# Fitting a nanobody to fructose-6-phosphate aldolase

A phenylalanine sits in a loop of our target, fructose-6-phosphate aldolase from Bacteroidota, its aromatic ring flanked by a serine and a threonine. Nearby strands add aliphatic side chains, tyrosines and an arginine. What should a nanobody offer such a surface?

The target sequence: MYLIKVKGVAKIPDYVQLRDDSFTLLAYFRVDRPDKSLEKIGLGDKLSYIMAIVRDLPFGQIKKIEL

The starting nanobody: QVQLVESGGALVQPGGSLRLSCAASGFTDYFYALRWYRQAPGKEREWVAGMLISFGLTSYEDSVKGRFTISRDDARNTVYLQMNSLKPEDTAVYYCNVDGYNEYWGQGTQVTVSS

This is the structural model for those sequences.
């Protein structure tokens, strides 16, 4: 899976894209409101792990993760 | 609005080559994936290849690795699928797909590999 941290512009908030290895968008969520989107795809139990990585990820960068 | 236009589908002989194009317009999202899918008659649509546009990162389905190559022309907002060593089982309608903030599909282009 891939995490991509996107800097918000204008009225778009800062957000994260979660993609699988075929680059399918599994979820996207606001950096400040991640829990609902992750729960929706069955990753609610990975919330703390994912958000620890997101905190350290620079905007405009990608990180490959294993879940 | 956002438009995706596939082109380049044709009838080719086995062992031949073909280049598909997906021209994208109207996008404001810089962080998107462009993916190629294909669907043969009576089968489910299957993923073929993809590119994370801002990163140039590519991924391929195992049966096309080494034969298909995805590339882009930033000046024309166009992504290509170069298909080499084509086989009859590559016969399908090929769709480009783009997602970022929203998801979009093209109408498809027919590729037929037959003697």
């Amino acid at each position: 899976m891939y995490l991509i941290k996107v800097k918000g512009v204008a009225k778009i908030p800062d957000y994260v894209q979660l993609r699988d290895d075929s680059f399918t968008l599994l979820a996207y969520f606001r950096v400040d409101r991640p829990d609902k989107s992750l729960e929706k795809i069955g990753l609610g139990d990975k919330l703390s792990y994912i958000m620890a990585i997101v905190r350290d990820l620079p905007f405009g960068q990608i990180k490959k993760i294993e879940l | 609005q956002v438009q995706l236009v596939e082109s380049g589908g044709a009838l080719v002989q086995p062992g031949g080559s073909l280049r598909l194009s997906c021209a994208a317009s109207g996008f404001t999202d810089y962080f998107y994936a462009l993916r190629w899918y294909r669907q043969a008659p009576g089968k489910e649509r299957e993923w073929v290849a993809g590119m994370l546009i801002s990163f140039g990162l590519t991924s391929y389905e195992d049966s096309v690795k080494g034969r298909f190559t995805i590339s882009r022309d930033d000046a024309r907002n166009t992504v290509y699928l170069q298909m080499n060593s084509l086989k009859p089982e590559d016969t399908a309608v090929y769709y480009c797909n783009v997602d970022g903030y929203n998801e979009y599909w093209g109408q498809g282009t027919q590729v037929t590999v037959s003697s």

Every structure and every change in binding here comes from computation, not measurement. Residues are numbered sequentially along each chain, not by an antibody scheme. All swaps are in the binder, and each mutant is compared with its parent, the best design so far.

## Phe31 to His and Leu52 to Phe

Phe31 in CDR1 touches target Ile4, Val6 and Gly60, while Leu52 in CDR2 meets target Ile4, Arg19 and Phe23. Do histidine at 31 and phenylalanine at 52 enhance binding? No, predicted binding is greatly diminished, and no reliable pose emerges. Crowding at 52 or polarity at 31 could be responsible.

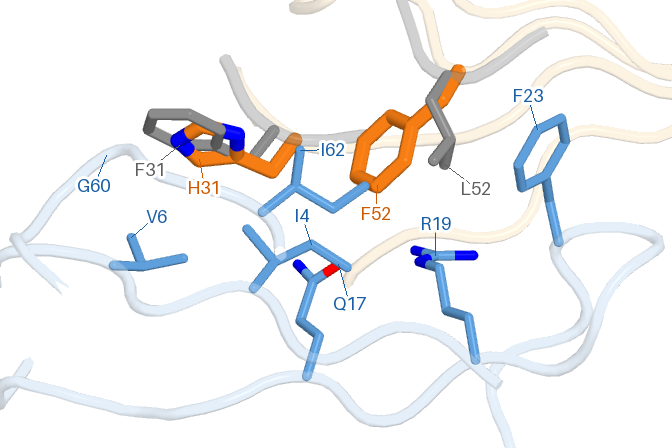
Phe31 to His and Leu52 to Phe, with old side chains gray, new ones orange, and target residues including Ile4, Val6 and Phe23 blue. Each close-up shows one of several predicted models, with close polar atoms joined by dashes; only those that persist from model to model count as bonds in the text.

## Phe31 to Tyr

Besides its packing, Phe31 has a backbone hydrogen bond to target Gln17. Say we make it tyrosine: gain, loss, or no real change? No real change is predicted. Tyr31 keeps that bond and target Ile4 and Val6, so the lost Gly60 contact seems to matter little.

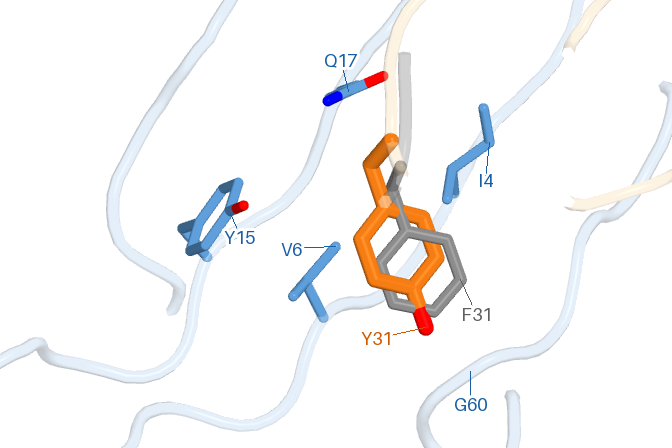
Phe31 to Tyr beside target Ile4, Val6, Gln17 and Gly60.

## Phe55 to Asn

Phe55 in CDR2 lies against target Ile4, Gly60, Gln61 and Ile62. Asparagine here: good idea or bad? Bad; predicted binding drops. The model cannot place this mutant with confidence, probably because a small polar amide cannot cover the two isoleucines as a ring does.

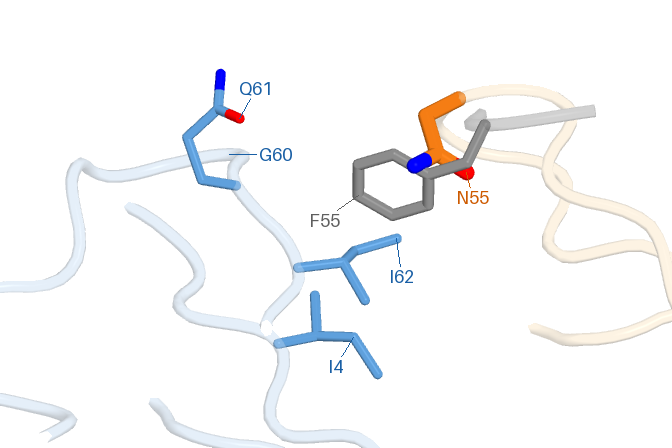
Phe55 to Asn beside target Ile4, Gly60, Gln61 and Ile62.

## Asp99 to Leu

Asp99 in CDR3 makes a salt bridge and a backbone hydrogen bond with target Arg19, and bonds to the backbone of target Leu25. Would leucine be a gain or a loss? Neither, by prediction.

The pose shifts, and Leu99 trades those bonds for packing against target Thr24. Binder Phe31 loses target Val6, Gln17 and Gly60, while binder Arg35 gains packing and hydrogen bonds with target Ser22, which may compensate.

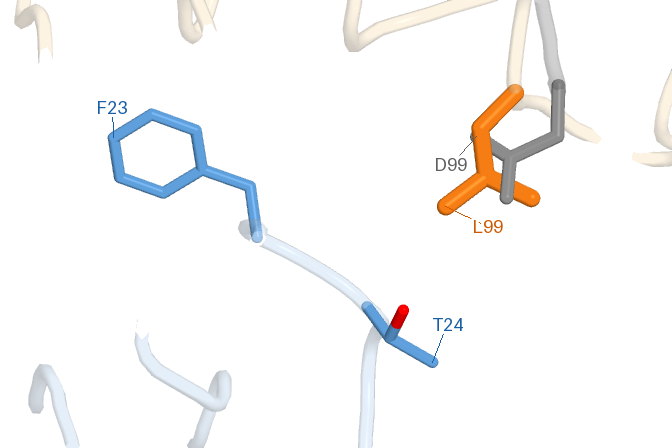
Asp99 to Leu near target Phe23 and Thr24, with the parent laid onto the new pose.

## Arg35 to Leu and Leu52 to Asp

Arg35 in CDR1 rests against target Phe23 and Thr24 and hydrogen-bonds to the latter; Leu52 touches target Ile4, Arg19 and Phe23. What happens with leucine at 35 and aspartate at 52? Predicted binding falls sharply, leaving no dependable pose. One swap removes a hydrogen-bond donor and the other puts charge among hydrophobic groups. Either might do the damage.

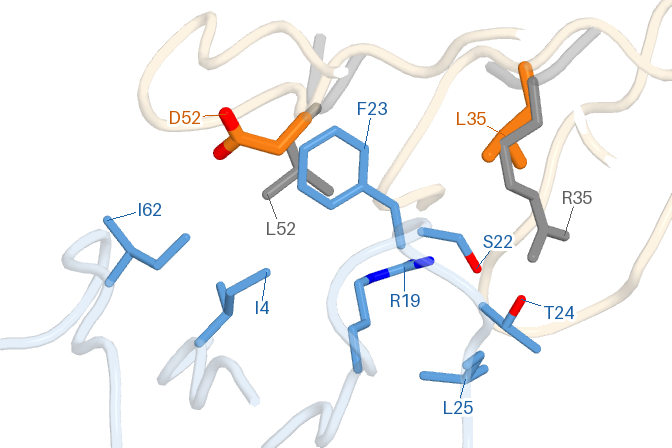
Arg35 to Leu and Leu52 to Asp, laid onto the parent's pose near target Ile4, Arg19, Phe23 and Thr24.

## Tyr30 to Ser

Tyr30 in CDR1 has no lasting contact with the target. Does serine enhance binding? No, predicted binding is essentially unaltered. Ser30 also stays unengaged. The salt bridge from binder Asp99 to target Arg19 disappears, suggesting that it contributes little.

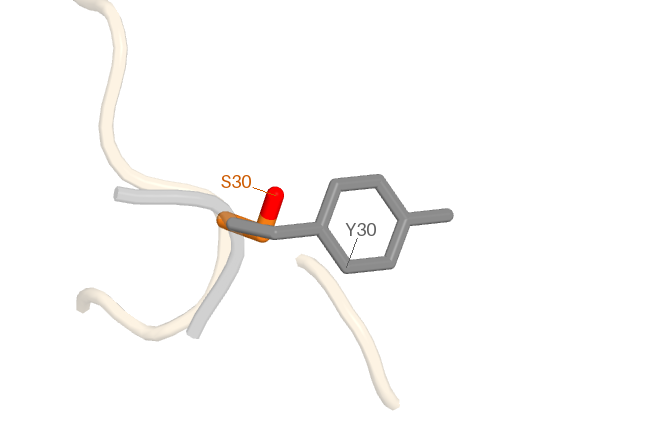
Tyr30 to Ser, with no target residue close enough to draw.

## Asp99 to Asn

Return to Asp99, with its bonds to target Arg19 and Leu25. Say we put in asparagine: gain, loss, or no real change? A predicted gain, and this mutant becomes the parent.

Asn99 replaces the salt bridge with a hydrogen bond to Arg19 and keeps both bonds involving backbone. Binder Arg35 adds a bond to the backbone of target Ser22, while binder Phe31 loses target Gly60. A neutral amide plausibly costs less to take out of water than a carboxylate, yet preserves bonds that leucine gives up.

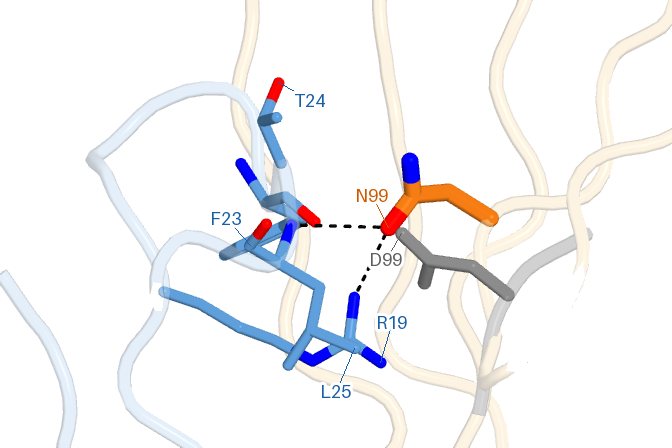
Asp99 to Asn beside target Arg19, Phe23, Thr24 and Leu25.

## Phe31 to Asp

Phe31 now touches target Ile4 and Val6, with backbone hydrogen bonds to Gln17 and Arg19. Aspartate: good idea or bad? Neither, really; computed binding holds steady. Asp31 loses Ile4 but hydrogen-bonds to target Tyr15. That may balance the loss, along with new contacts from binder Arg35 to target Phe23 and from binder Trp47 to target Ser22.

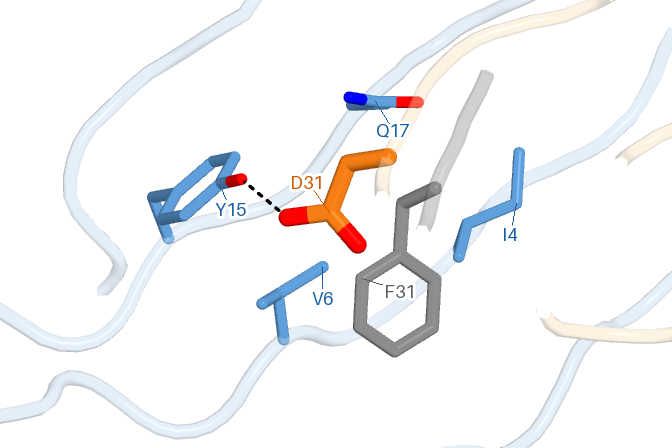
Phe31 to Asp beside target Ile4, Val6, Tyr15 and Gln17.

## Phe31 to Tyr and Tyr101 to Ile

Phe31 covers target Ile4 and Val6, and Tyr101 in CDR3 leans on target Tyr28. Would tyrosine at 31 with isoleucine at 101 be a gain or a loss? A predicted gain, and both swaps carry forward.

The packing partners stay the same, so contacts do not explain it. Tyr31 alone is neutral in the starting design, which hints at Ile101, but that swap is never tested separately.

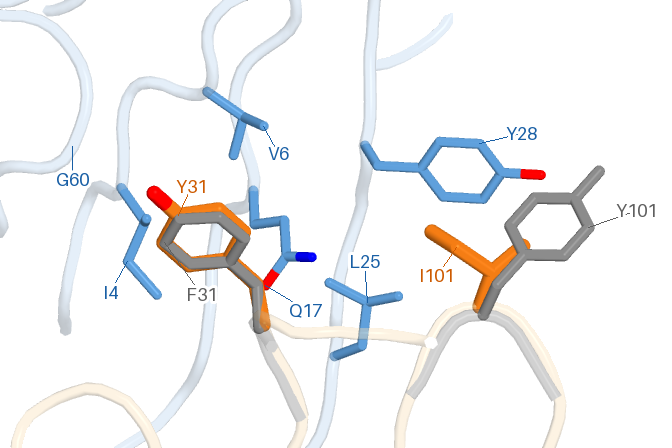
Phe31 to Tyr and Tyr101 to Ile near target Ile4, Val6 and Tyr28.

## Tyr31 to Ile and Ile101 to Leu

Tyr31 meets target Ile4 and Val6 and has a backbone bond to Gln17; Ile101 meets target Tyr28. What happens with isoleucine at 31 and leucine at 101? Binding is predicted to go down. Leu101 still reaches Tyr28, and Ile31 touches all three partners but loses the hydrogen bond. That loss or a poorer fit at 101 could explain it.

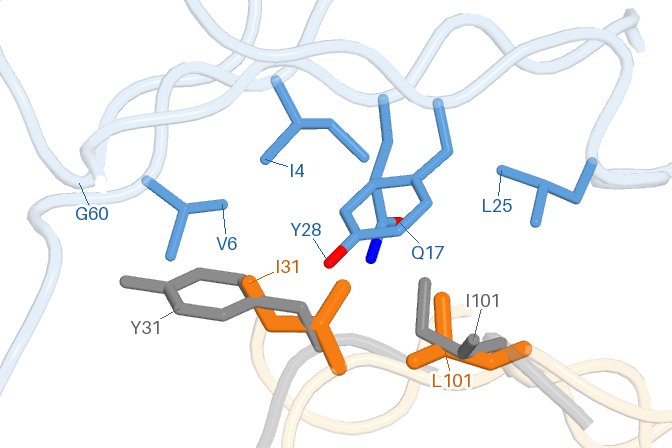
Tyr31 to Ile and Ile101 to Leu near target Ile4, Val6, Gln17 and Tyr28.

## Tyr31 to Glu and Leu52 to Asp

Tyr31 and Leu52 share target Ile4, and Leu52 also touches target Arg19 and Phe23. Do glutamate at 31 and aspartate at 52 enhance binding? No, modelled binding is severely diminished, with no credible pose. Since position 31 tolerates aspartate, suspicion falls on the charge at 52, though the pair cannot settle it.

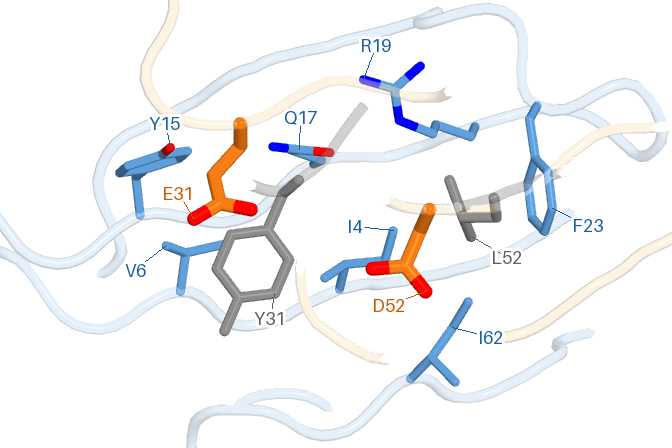
Tyr31 to Glu and Leu52 to Asp near target Ile4, Val6, Arg19 and Phe23.

## Met51 to Glu and Leu52 to Tyr

Met51 only grazes target Phe23, whereas Leu52 sits against it. Say we install glutamate at 51 and tyrosine at 52: gain, loss, or no real change? A large predicted loss, and the binder's placement becomes uncertain. Tyrosine may be too bulky, or glutamate may unsettle CDR2.

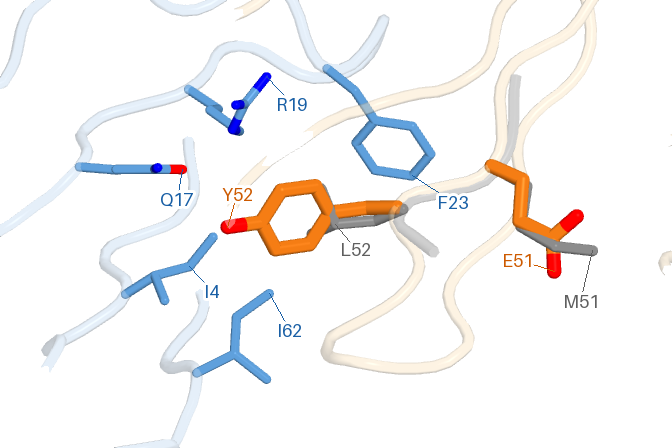
Met51 to Glu and Leu52 to Tyr, laid onto the parent's pose near target Ile4, Arg19 and Phe23.

## Asn102 to Arg

Asn102 in CDR3 has no consistent partner on the target. Arginine: good idea or bad? Neither; predicted binding holds steady. Arg102 finds no partner either, so its charge probably faces solvent.

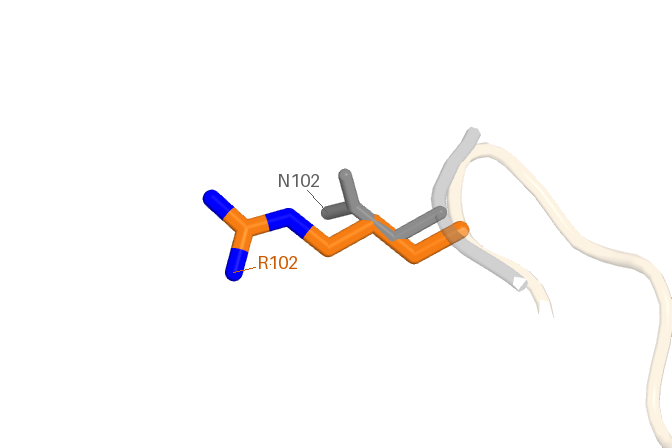
Asn102 to Arg, with no target residue near enough to show.

## Ser54 to Ala and Asn102 to Arg

Neither Ser54 in CDR2 nor Asn102 holds on to the target. Would alanine at 54 with arginine at 102 be a gain or a loss? A computed gain, and this pair joins the parent.

Neither new residue makes a lasting contact that would explain it. Because Arg102 alone is neutral, Ala54 appears to make the difference, by itself or in combination, perhaps by steadying the loop that carries Leu52 and Phe55.

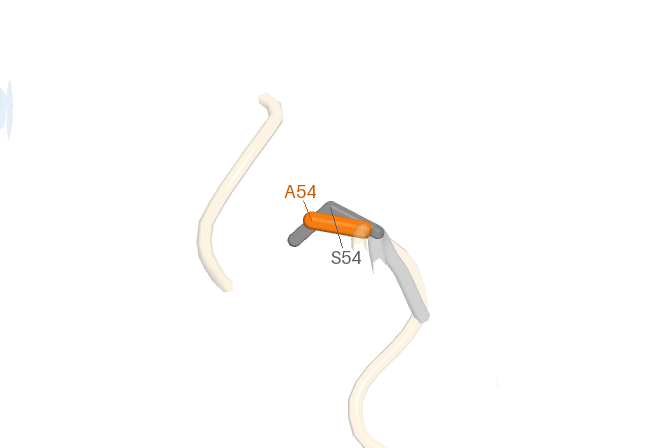
Ser54 to Ala, with no target residue close enough to draw.

## Leu57 to Val

Leu57 in CDR2 touches target Tyr2 and Phe23. What happens when it shortens to valine? Predicted binding stays put. Val57 keeps Phe23 and loses Tyr2, apparently a dispensable contact.

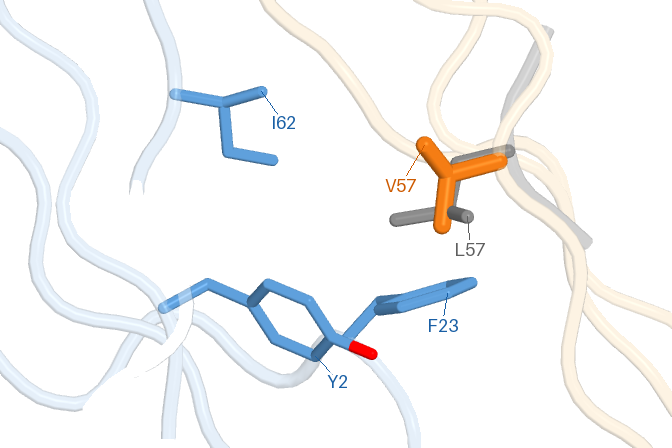
Leu57 to Val near target Tyr2, Phe23 and Ile62.

## Thr58 to Glu

Thr58 in CDR2 just brushes target Phe23. Does glutamate enhance binding? No, it is essentially unaltered in the model. Glu58 is equally peripheral, so its charge can probably stay in water.

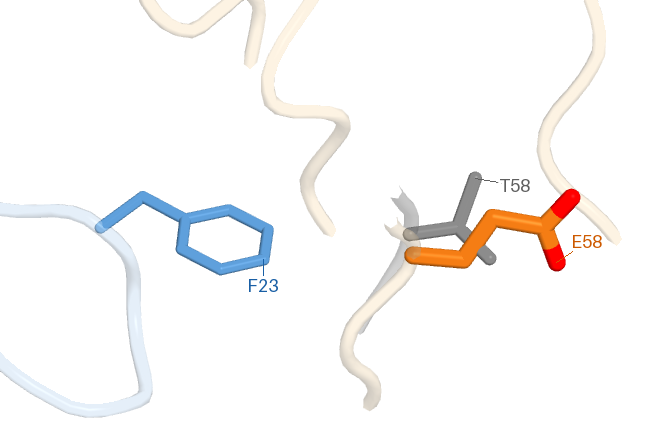
Thr58 to Glu near target Phe23.

## Gly50 to Gln

Gly50 in CDR2 makes only glancing contact with target Phe23. Say we build in glutamine: gain, loss, or no real change? A large predicted loss.

Gln50 hydrogen-bonds to the backbone of target Ser22. However, binder Trp47 loses Ser22, binder Leu57 loses target Tyr2, and binder Ser59 loses its bond to the backbone of target Asp21. The added bulk likely wedges the surfaces apart, costing more than the new bond repays.

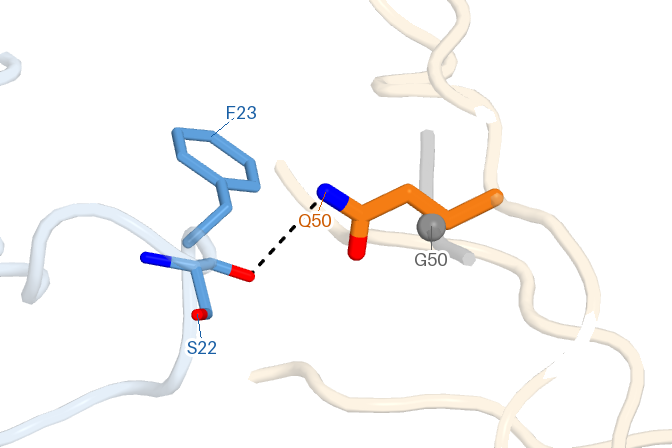
Gly50 to Gln beside target Ser22 and Phe23.

## Gly50 to Leu and Gly100 to Thr

Gly50 skims target Phe23, and Gly100 in CDR3 skims target Arg19 and Leu25. Leucine at 50 with threonine at 100: good idea or bad? Bad; predicted binding drops steeply, and no convincing pose remains. Either position may lack room for a side chain, though only 50 has separate evidence for that.

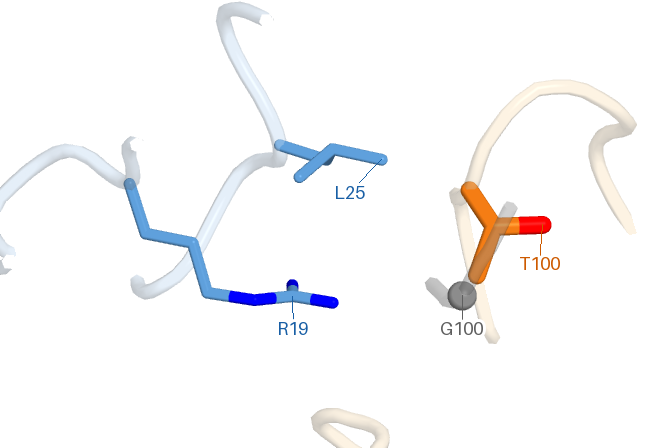
Gly100 to Thr, laid onto the parent's pose near target Arg19 and Leu25.

## Arg35 to Asp and Phe55 to Val

Arg35 hydrogen-bonds to target Ser22 and Thr24, while Phe55 covers target Ile4 and Gly60 through Ile62. Would aspartate at 35 with valine at 55 be a gain or a loss? A heavy predicted loss, without a trustworthy pose. Aspartate cannot donate arginine's hydrogen bonds, and valine offers less surface than a ring, so both may contribute.

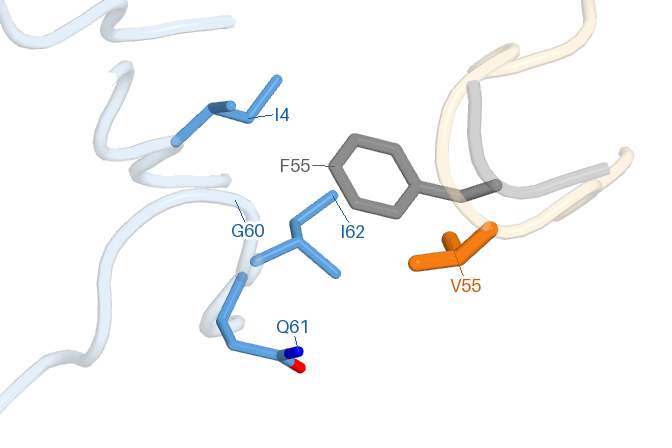
Phe55 to Val, laid onto the parent's pose near target Ile4, Gly60, Gln61 and Ile62.

## What does this target want?

The best design carries Phe31 to Tyr, Ser54 to Ala, Asp99 to Asn, Tyr101 to Ile and Asn102 to Arg. Its interface is confidently modelled, and it is predicted to bind far better than the starting nanobody.

Its sequence: QVQLVESGGALVQPGGSLRLSCAASGFTDYYYALRWYRQAPGKEREWVAGMLIAFGLTSYEDSVKGRFTISRDDARNTVYLQMNSLKPEDTAVYYCNVNGIREYWGQGTQVTVSS

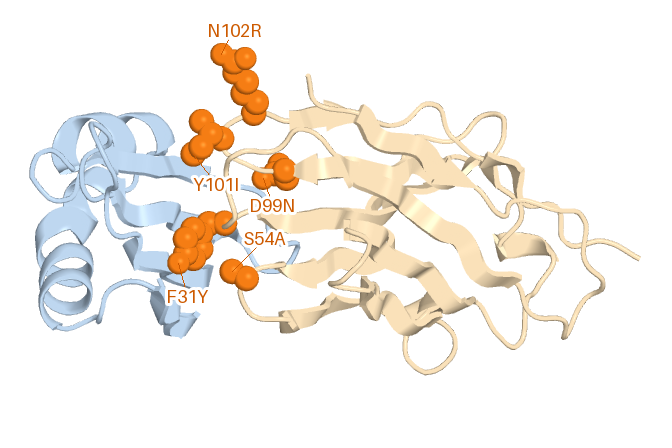
The final complex, with the target pale blue, the binder pale orange and the changed side chains as orange spheres.

The predictions favor a close, largely hydrophobic fit around target Phe23 and Ile4. Binder Ala33, Leu52, Leu57 and Ser59 surround Phe23, with valine tolerated at 57, and the ring of binder Phe55 covers target Ile4 and Ile62. Binder Tyr31 meets target Ile4 and Val6, though that position also accepts phenylalanine or aspartate, and binder Ile101 rests on target Tyr28.

For the polar contacts, they favor a neutral amide at 99 facing target Arg19 and Leu25, and a long donor at 35 reaching target Ser22 and Thr24. Binder Trp47 and Ser59 help hold the same target loop.

They argue against bulk at Gly50 and a small polar residue at 55. Every mutant replacing Leu52, Arg35 or Gly100 also fares far worse, though always alongside another swap, so keeping those is the cautious choice. Added charge is predicted to sit comfortably on the periphery, at 58 or 102.